User: The target is a bacterial ABM domain-containing protein: MTITKRVTFIAKEGDEAKMKELLTAMVIPSKAEDGCILYDIYQYENNPRKFMAVETWRDEVALDGHKASAHYAVYKSSYEPFCDSKYSDELEILG

The starting nanobody, numbered sequentially along its chain, is: QVQLQESGGGLVQPGGSLRLSCAASGTTISLIMMGWYRQAPGKERELVASIISGSLTKYAESVEGRFTISRDNVKNTLYLQMNSLKPEDTAMYYCRDFNSGSWGQGTQVTVSS

Predicted starting complex, target first:
Amino acid sequence: MTITKRVTFIAKEGDEAKMKELLTAMVIPSKAEDGCILYDIYQYENNPRKFMAVETWRDEVALDGHKASAHYAVYKSSYEPFCDSKYSDELEILG
Amino acid sequence: QVQLQESGGGLVQPGGSLRLSCAASGTTISLIMMGWYRQAPGKERELVASIISGSLTKYAESVEGRFTISRDNVKNTLYLQMNSLKPEDTAMYYCRDFNSGSWGQGTQVTVSS
Repeated sequence: MTITKRVTFIAKEGDEAKMKELLTAMVIPSKAEDGCILYDIYQYENNPRKFMAVETWRDEVALDGHKASAHYAVYKSSYEPFCDSKYSDELEILG
Repeated sequence: QVQLQESGGGLVQPGGSLRLSCAASGTTISLIMMGWYRQAPGKERELVASIISGSLTKYAESVEGRFTISRDNVKNTLYLQMNSLKPEDTAMYYCRDFNSGSWGQGTQVTVSS
């Protein structure tokens, strides 16, 4: 069973460009992971502080591999200074 | 095929400096996340420095203020400038392309005491 997640980030005021750089840098290495079905990063057009990642992983083993990756470790250790809030949801794909 | 070749290691006295180079082919380093790792005898490889797209860099606490990661996009080469070297910096140093997961062969840094 696939795993689909949405992660929302609210950057600190003035740190929008840094958050954008960090999240954008995650795209290519994450898409290259075995078991990555979807990995897209969005910035809201009407709120430059707001970002969304939508990810789909083949299974829980693939998601665990993502969380163990070097690029994930760099992101995880880097984002908090630029971030006011972060929250996530698990989603079911409807089509 | 991504290929990474490190150089610039050697023997140096405490307080000395070295600049490591990682020549890359099969990838464009200005477009990807890259990093330097090190492995001391009997220990696991640890991330020392990473360069994220644009101007973002990250360092391990143990090297911050002493080491600087940089790149030359024309030569497609990643660098690690290591200043104020200490005996505990002795290790095999590796560069890594985070996009492909590729490693270089490593270059030895030995800081004599």

Model: All structures and binding effects here are inferred by computation, not observed.

User: The first trial is N99->R in the nanobody's CDR3. The start has no reliable pose, so N99 has no known contacts. Does the variant hold the target any differently?

Model: Not really; predicted binding is about the same. The added positive charge brings no reliable pose either, and the start remains the working design.

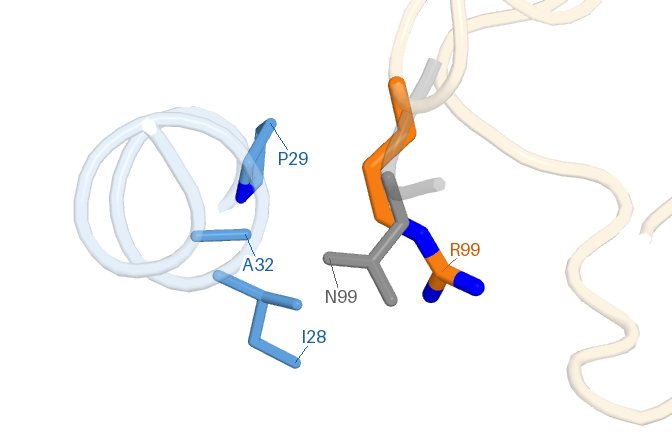
N99->R near target I28, P29 and A32, with the old side chain gray, the new one orange and target residues blue. In every panel, a dashed line is a polar contact in that particular model; the discussion ignores those that don't recur across predictions.

User: After K58->L in CDR2, where the lysine's contacts are likewise unknown, does the binder bind more or less avidly?

Model: More avidly, the prediction suggests. A pose emerges with L58 against target F82, probably because leucine suits an aromatic neighbor better than charged lysine does. This becomes the working design.

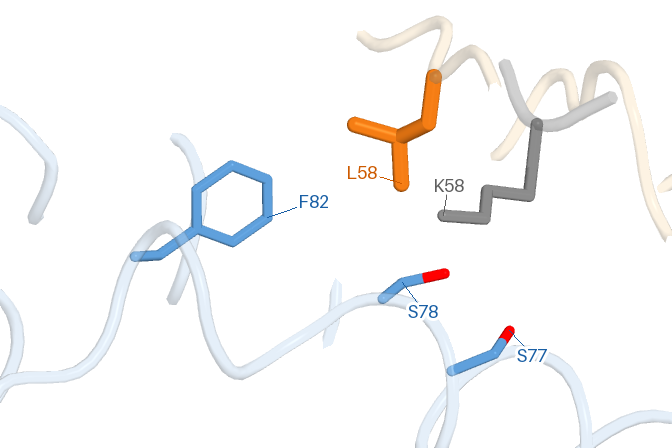
K58->L near target S77, S78 and F82.

User: Next come M33->F in CDR1, and S53->G and S55->T in CDR2. M33 rests on target A25 and H71, and both serines hydrogen-bond to target E21. Is it correct that this variant outperforms the working design?

Model: Correct, as modelled, and all three edits carry forward. F33 additionally reaches target V74, T55 keeps the E21 bond, and G53 only grazes E21. Binder L56 gains target F82, while binder F98 loses its contacts with target A70 and H71. The ring may fill the surface better, though no edit is isolated.

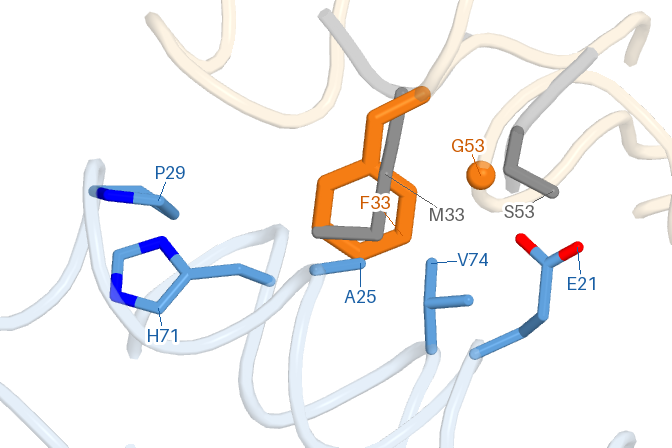
M33->F and S53->G near target E21, A25, H71 and V74.

User: F33 now touches target A25, H71 and V74, T55 bonds to target E21, and N99 meets target P29. Do F33->P, T55->R and N99->L together strengthen, weaken or preserve binding?

Model: They weaken it greatly, by this estimate, leaving no dependable pose. Losing both the ring and the hydroxyl may be responsible.

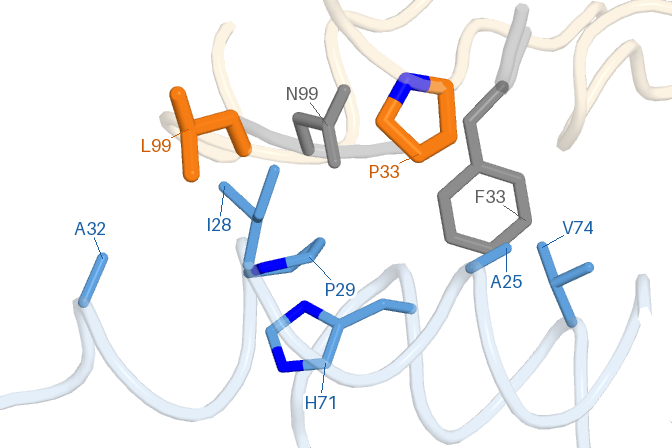
F33->P and N99->L near target A25, P29, H71 and V74.

User: In CDR3, F98 contacts target V74, N99 meets target P29, and G101 brushes target A70. True or false: F98->Y, N99->R and G101->P together bind less tightly than the working design.

Model: True, far less tightly in the prediction, with no settled pose. Proline may restrict the loop, or tyrosine's hydroxyl may suit the nonpolar contact poorly.

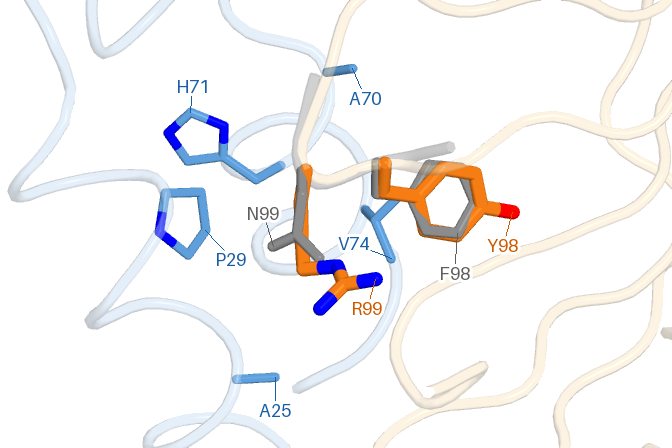
F98->Y and N99->R near target P29, A70, H71 and V74.

User: Binder I52, L58 and R96 lie against target L22, F82 and A70, respectively. With I52->L, L58->G and R96->Y, does the hold change?

Model: Yes, the predicted hold is much poorer, and the pose becomes uncertain. Glycine removes the leucine that helped earlier, a plausible cause, though the other edits may contribute.

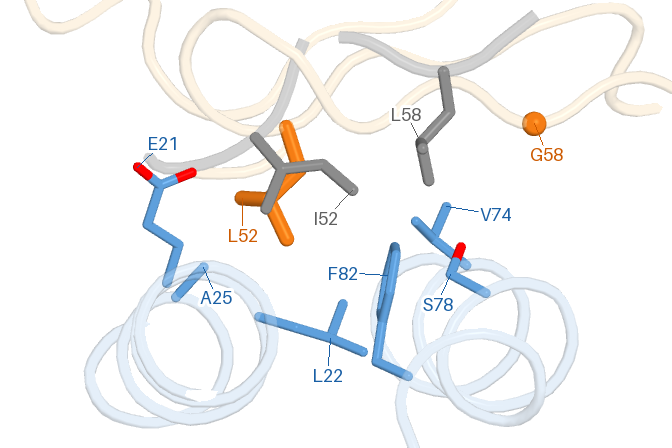
I52->L and L58->G near target L22, S78 and F82.

User: T57 in CDR2 has no persistent target contact. After T57->E, is binding more or less avid?

Model: Apparently neither; modelled binding looks unchanged. Glutamate also stays clear of the target, which probably explains the tolerance. The working design keeps T57.

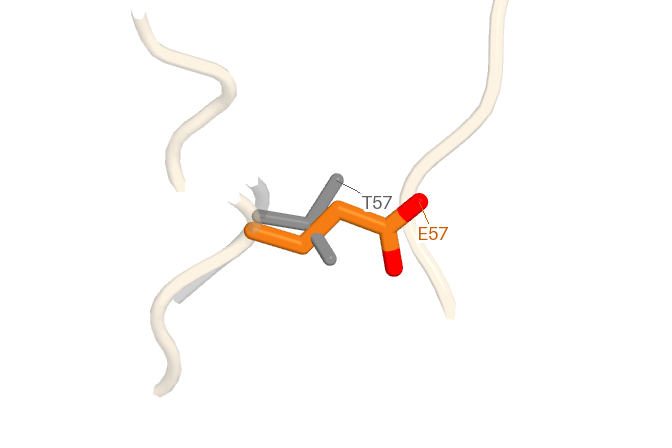
T57->E, with no target residue close enough to draw.

User: Take F33->N, T55->S and N99->I, changing residues that touch target A25, H71 and V74, target E21, and target P29, respectively. Does this outperform the working design?

Model: No, it is predicted to underperform badly, without a reliable pose. Serine has already made the E21 bond, so suspicion falls more on the other two edits, especially polar asparagine replacing the ring.

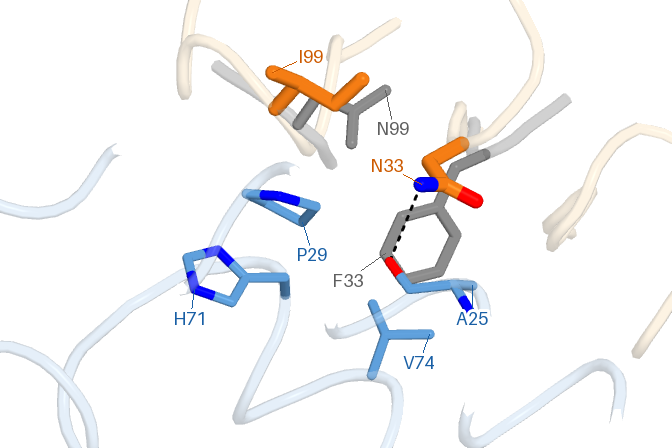
F33->N and N99->I near target A25, P29, H71 and V74.

User: I52 sits on target L22, while G54 and G101 graze target E21 and A70. What is your estimate for I52->D, G54->N and G101->P?

Model: Much weaker predicted binding, with no clear pose. Aspartate would put negative charge beside nonpolar L22 and acidic E21, and replacing glycines may strain the loops.

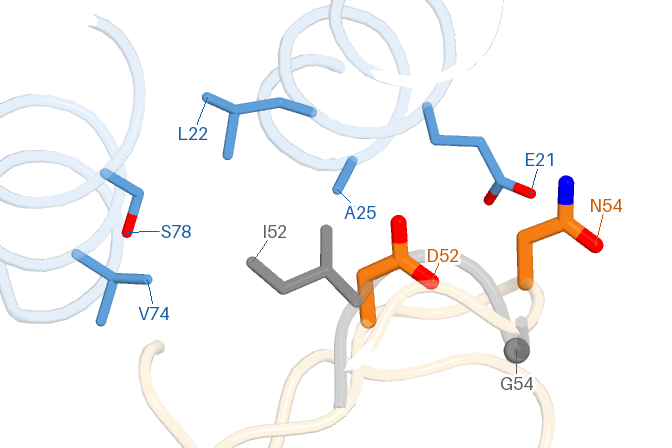
I52->D and G54->N near target E21 and L22, with the designs superimposed.

User: I52 contacts target L22, G53 skims target E21, and F98 contacts target V74. True or false: I52->V, G53->P and F98->Y together bind less tightly.

Model: True, by a wide computed margin, and no pose is dependable. Valine may fall short of L22, or proline may distort CDR2, but the edits cannot be separated.

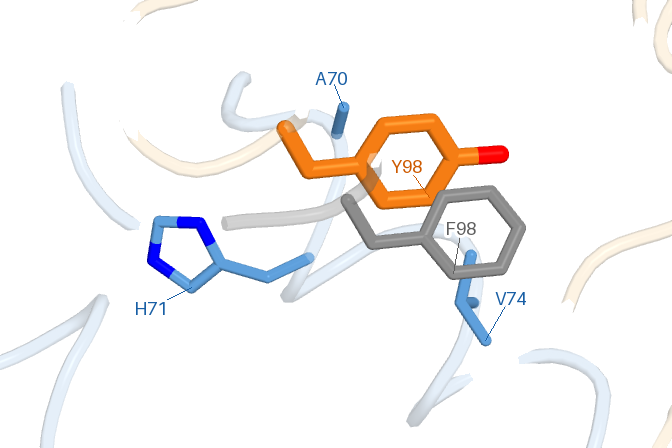
F98->Y near target A70, H71 and V74.

User: In CDR1, binder T28, I29 and L31 make no lasting target contacts. With T28->I, I29->F and L31->E, does the hold change?

Model: Yes, it is predicted to hold better, and all three join the working design. Binder F29 and E31 both settle against target I28, while the binder's own I28 stays uninvolved. F33 gains target M26, and F98 regains target A70 and a backbone hydrogen bond to H71. The broader contact probably helps, with glutamate perhaps packing through its carbon stem.

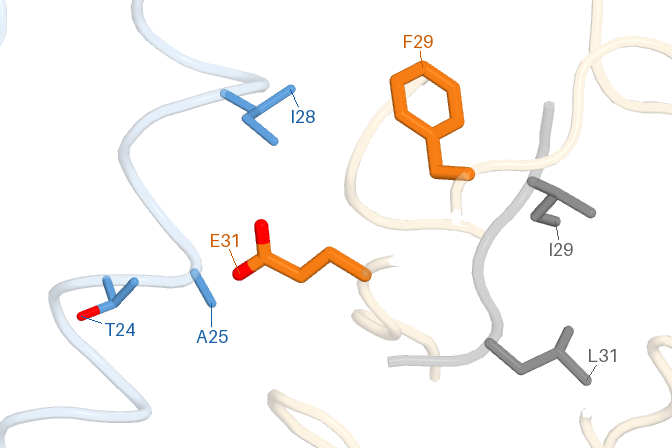
L31->E and I29->F near target T24, A25 and I28, with the designs superimposed.

User: F29 and E31 now rest on target I28. Binder L56 touches target K18, E21 and F82, with a backbone hydrogen bond to E21. After F29->L, E31->D and L56->D, is binding more or less avid?

Model: Far less avid, the model suggests, with no trustworthy pose. Smaller CDR1 residues may miss target I28, and aspartate at 56 trades nonpolar packing for a charge near E21.

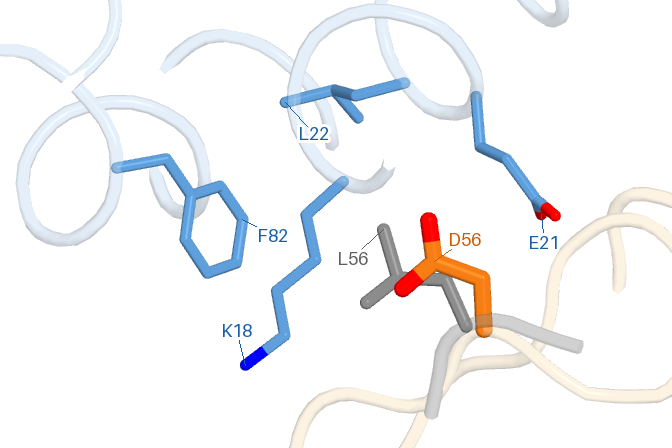
L56->D near target K18, E21, L22 and F82, with the designs superimposed.

User: Consider F33->G, L56->E and F98->Y. F33 covers target A25, M26, H71 and V74; L56 meets target K18, E21 and F82; F98 meets target A70, H71 and V74. Does this outperform the working design?

Model: No, it falls far behind in the prediction, and its pose is unresolved. Removing one ring and making two other contacts more polar probably undermines the hydrophobic interface.

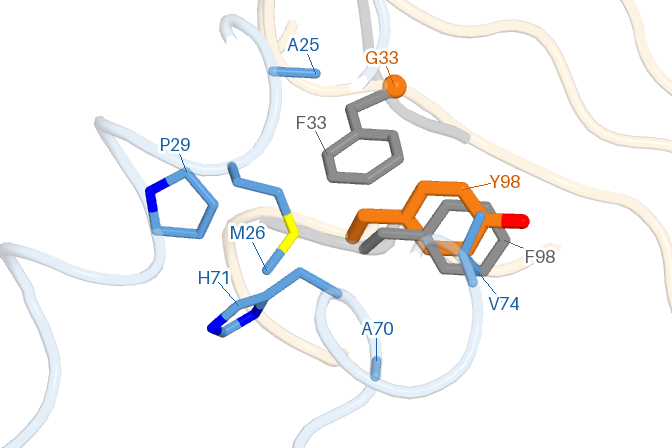
F98->Y and F33->G near target A25, H71 and V74, with the designs superimposed.

User: R96 in CDR3 leans on target A70. Does R96->W alone strengthen, weaken or preserve binding?

Model: It weakens it sharply, by this estimate, and no reliable pose remains. Tryptophan's rigid double ring may be too bulky here.

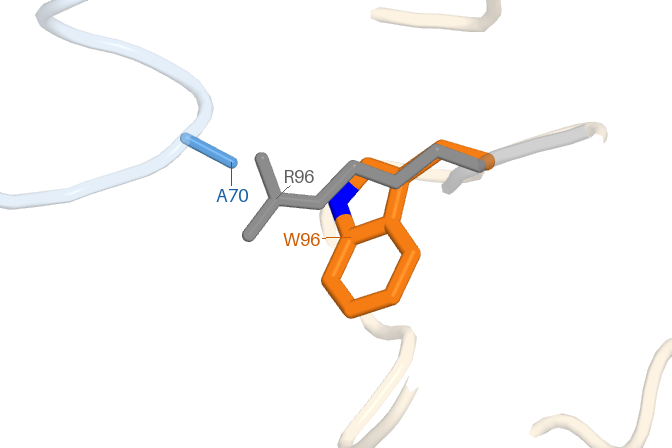
R96->W near target A70, with the designs superimposed.

User: True or false: F33->N alone, replacing the ring on target A25, M26, H71 and V74, binds less tightly.

Model: True; computed binding drops steeply and the pose becomes uncertain. A small polar amide seems unable to cover this largely nonpolar patch.

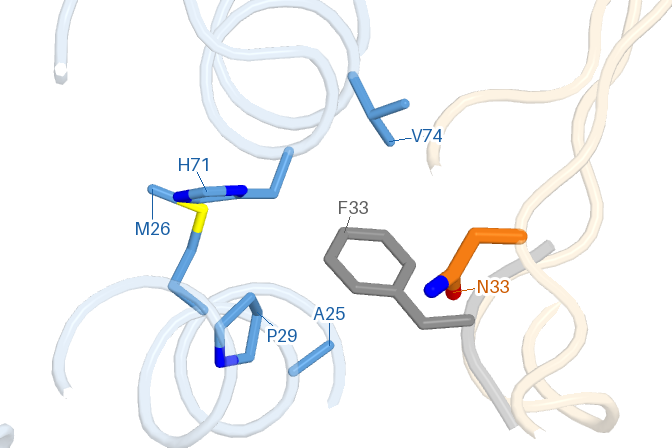
F33->N near target A25, M26, H71 and V74.

User: With F33->I, at that same patch, does the hold change?

Model: Yes, it is predicted to lose much of its hold, though a pose survives. I33 keeps target A25, H71 and V74 but misses M26. Binder I52, G54 and L56 gain contacts, while F29, L58 and R96 lose target I28, F82 and A70, respectively. Hydrophobicity alone seems insufficient; the ring's size and shape probably matter.

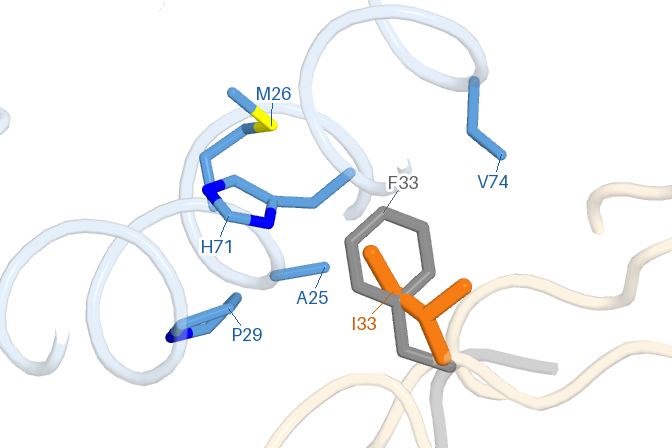
F33->I near target A25, M26, H71 and V74.

User: E31 rests on target I28, L58 on target S78 and F82, and N99 grazes target A25, P29 and H71. After E31->Y, L58->S and N99->I, is binding more or less avid?

Model: Much less avid, it seems from the model. Y31 only brushes target T24, and S58 skims target S77 and S78. I99 reaches target I28 and L56 gains target L22, but binder F29, F33 and R96 each lose a contact. The gains apparently cannot offset the lost packing.

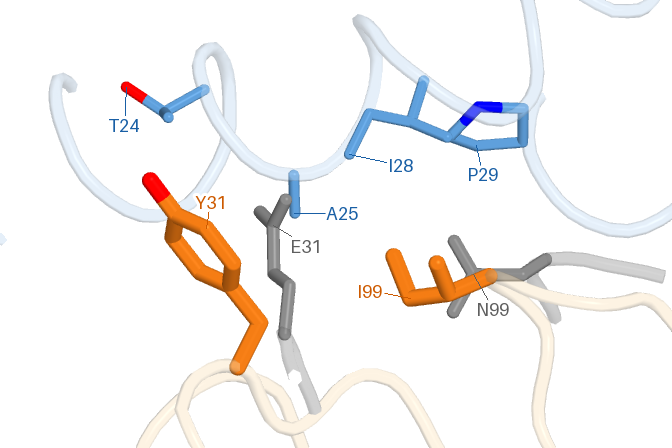
E31->Y and N99->I near target T24, I28 and P29.

User: With R96 still against target A70, is it correct that R96->F outperforms the working design?

Model: Correct, as predicted, and the edit is kept. F96 itself hardly touches A70. Binder L56, F98 and N99 gain packing on target L22, H71 and I28, respectively, while F33 loses target M26, L56 loses K18 and L58 loses F82. The contacts do not clearly explain the gain. A single ring may support CDR3 where tryptophan crowds it.

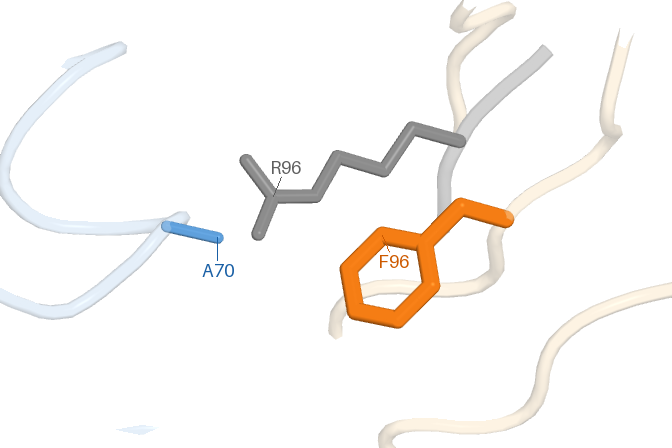
R96->F near target A70.

User: Which design is best overall, and what does this target want?

Model: The best combines T28->I, I29->F, L31->E, M33->F, S53->G, S55->T, K58->L and R96->F. It has a confidently modelled interface and far better predicted binding than the start: QVQLQESGGGLVQPGGSLRLSCAASGTIFSEIFMGWYRQAPGKERELVASIIGGTLTLYAESVEGRFTISRDNVKNTLYLQMNSLKPEDTAMYYCFDFNSGSWGQGTQVTVSS

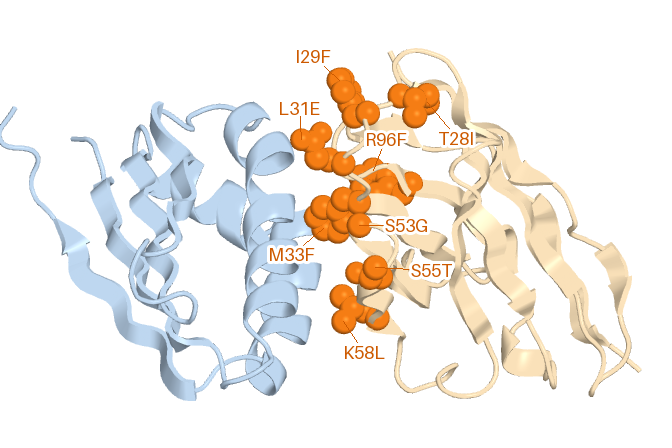
The final complex, with the target pale blue, the binder pale orange and side chains differing from the start as orange spheres.

The predictions favor mostly nonpolar packing against the target's helices. Binder F33 covers target A25, P29, H71 and V74, beside binder F98 on target A70, H71 and V74. In CDR2, aliphatic side chains fit: I52 on target E21 and L22, L56 on target L22 and F82, and L58 on target S78. The hydroxyl-bearing T55 hydrogen-bonds to target E21, while binder E31 and N99 rest against target I28.

Single edits support phenylalanine over asparagine or isoleucine at binder position 33, leucine over lysine at 58, and phenylalanine over arginine or tryptophan at 96. With less certainty, because these appear only in combinations, the predictions favor avoiding acids at 52 and 56, small residues at 58, tyrosine at 98 and prolines in the binding loops.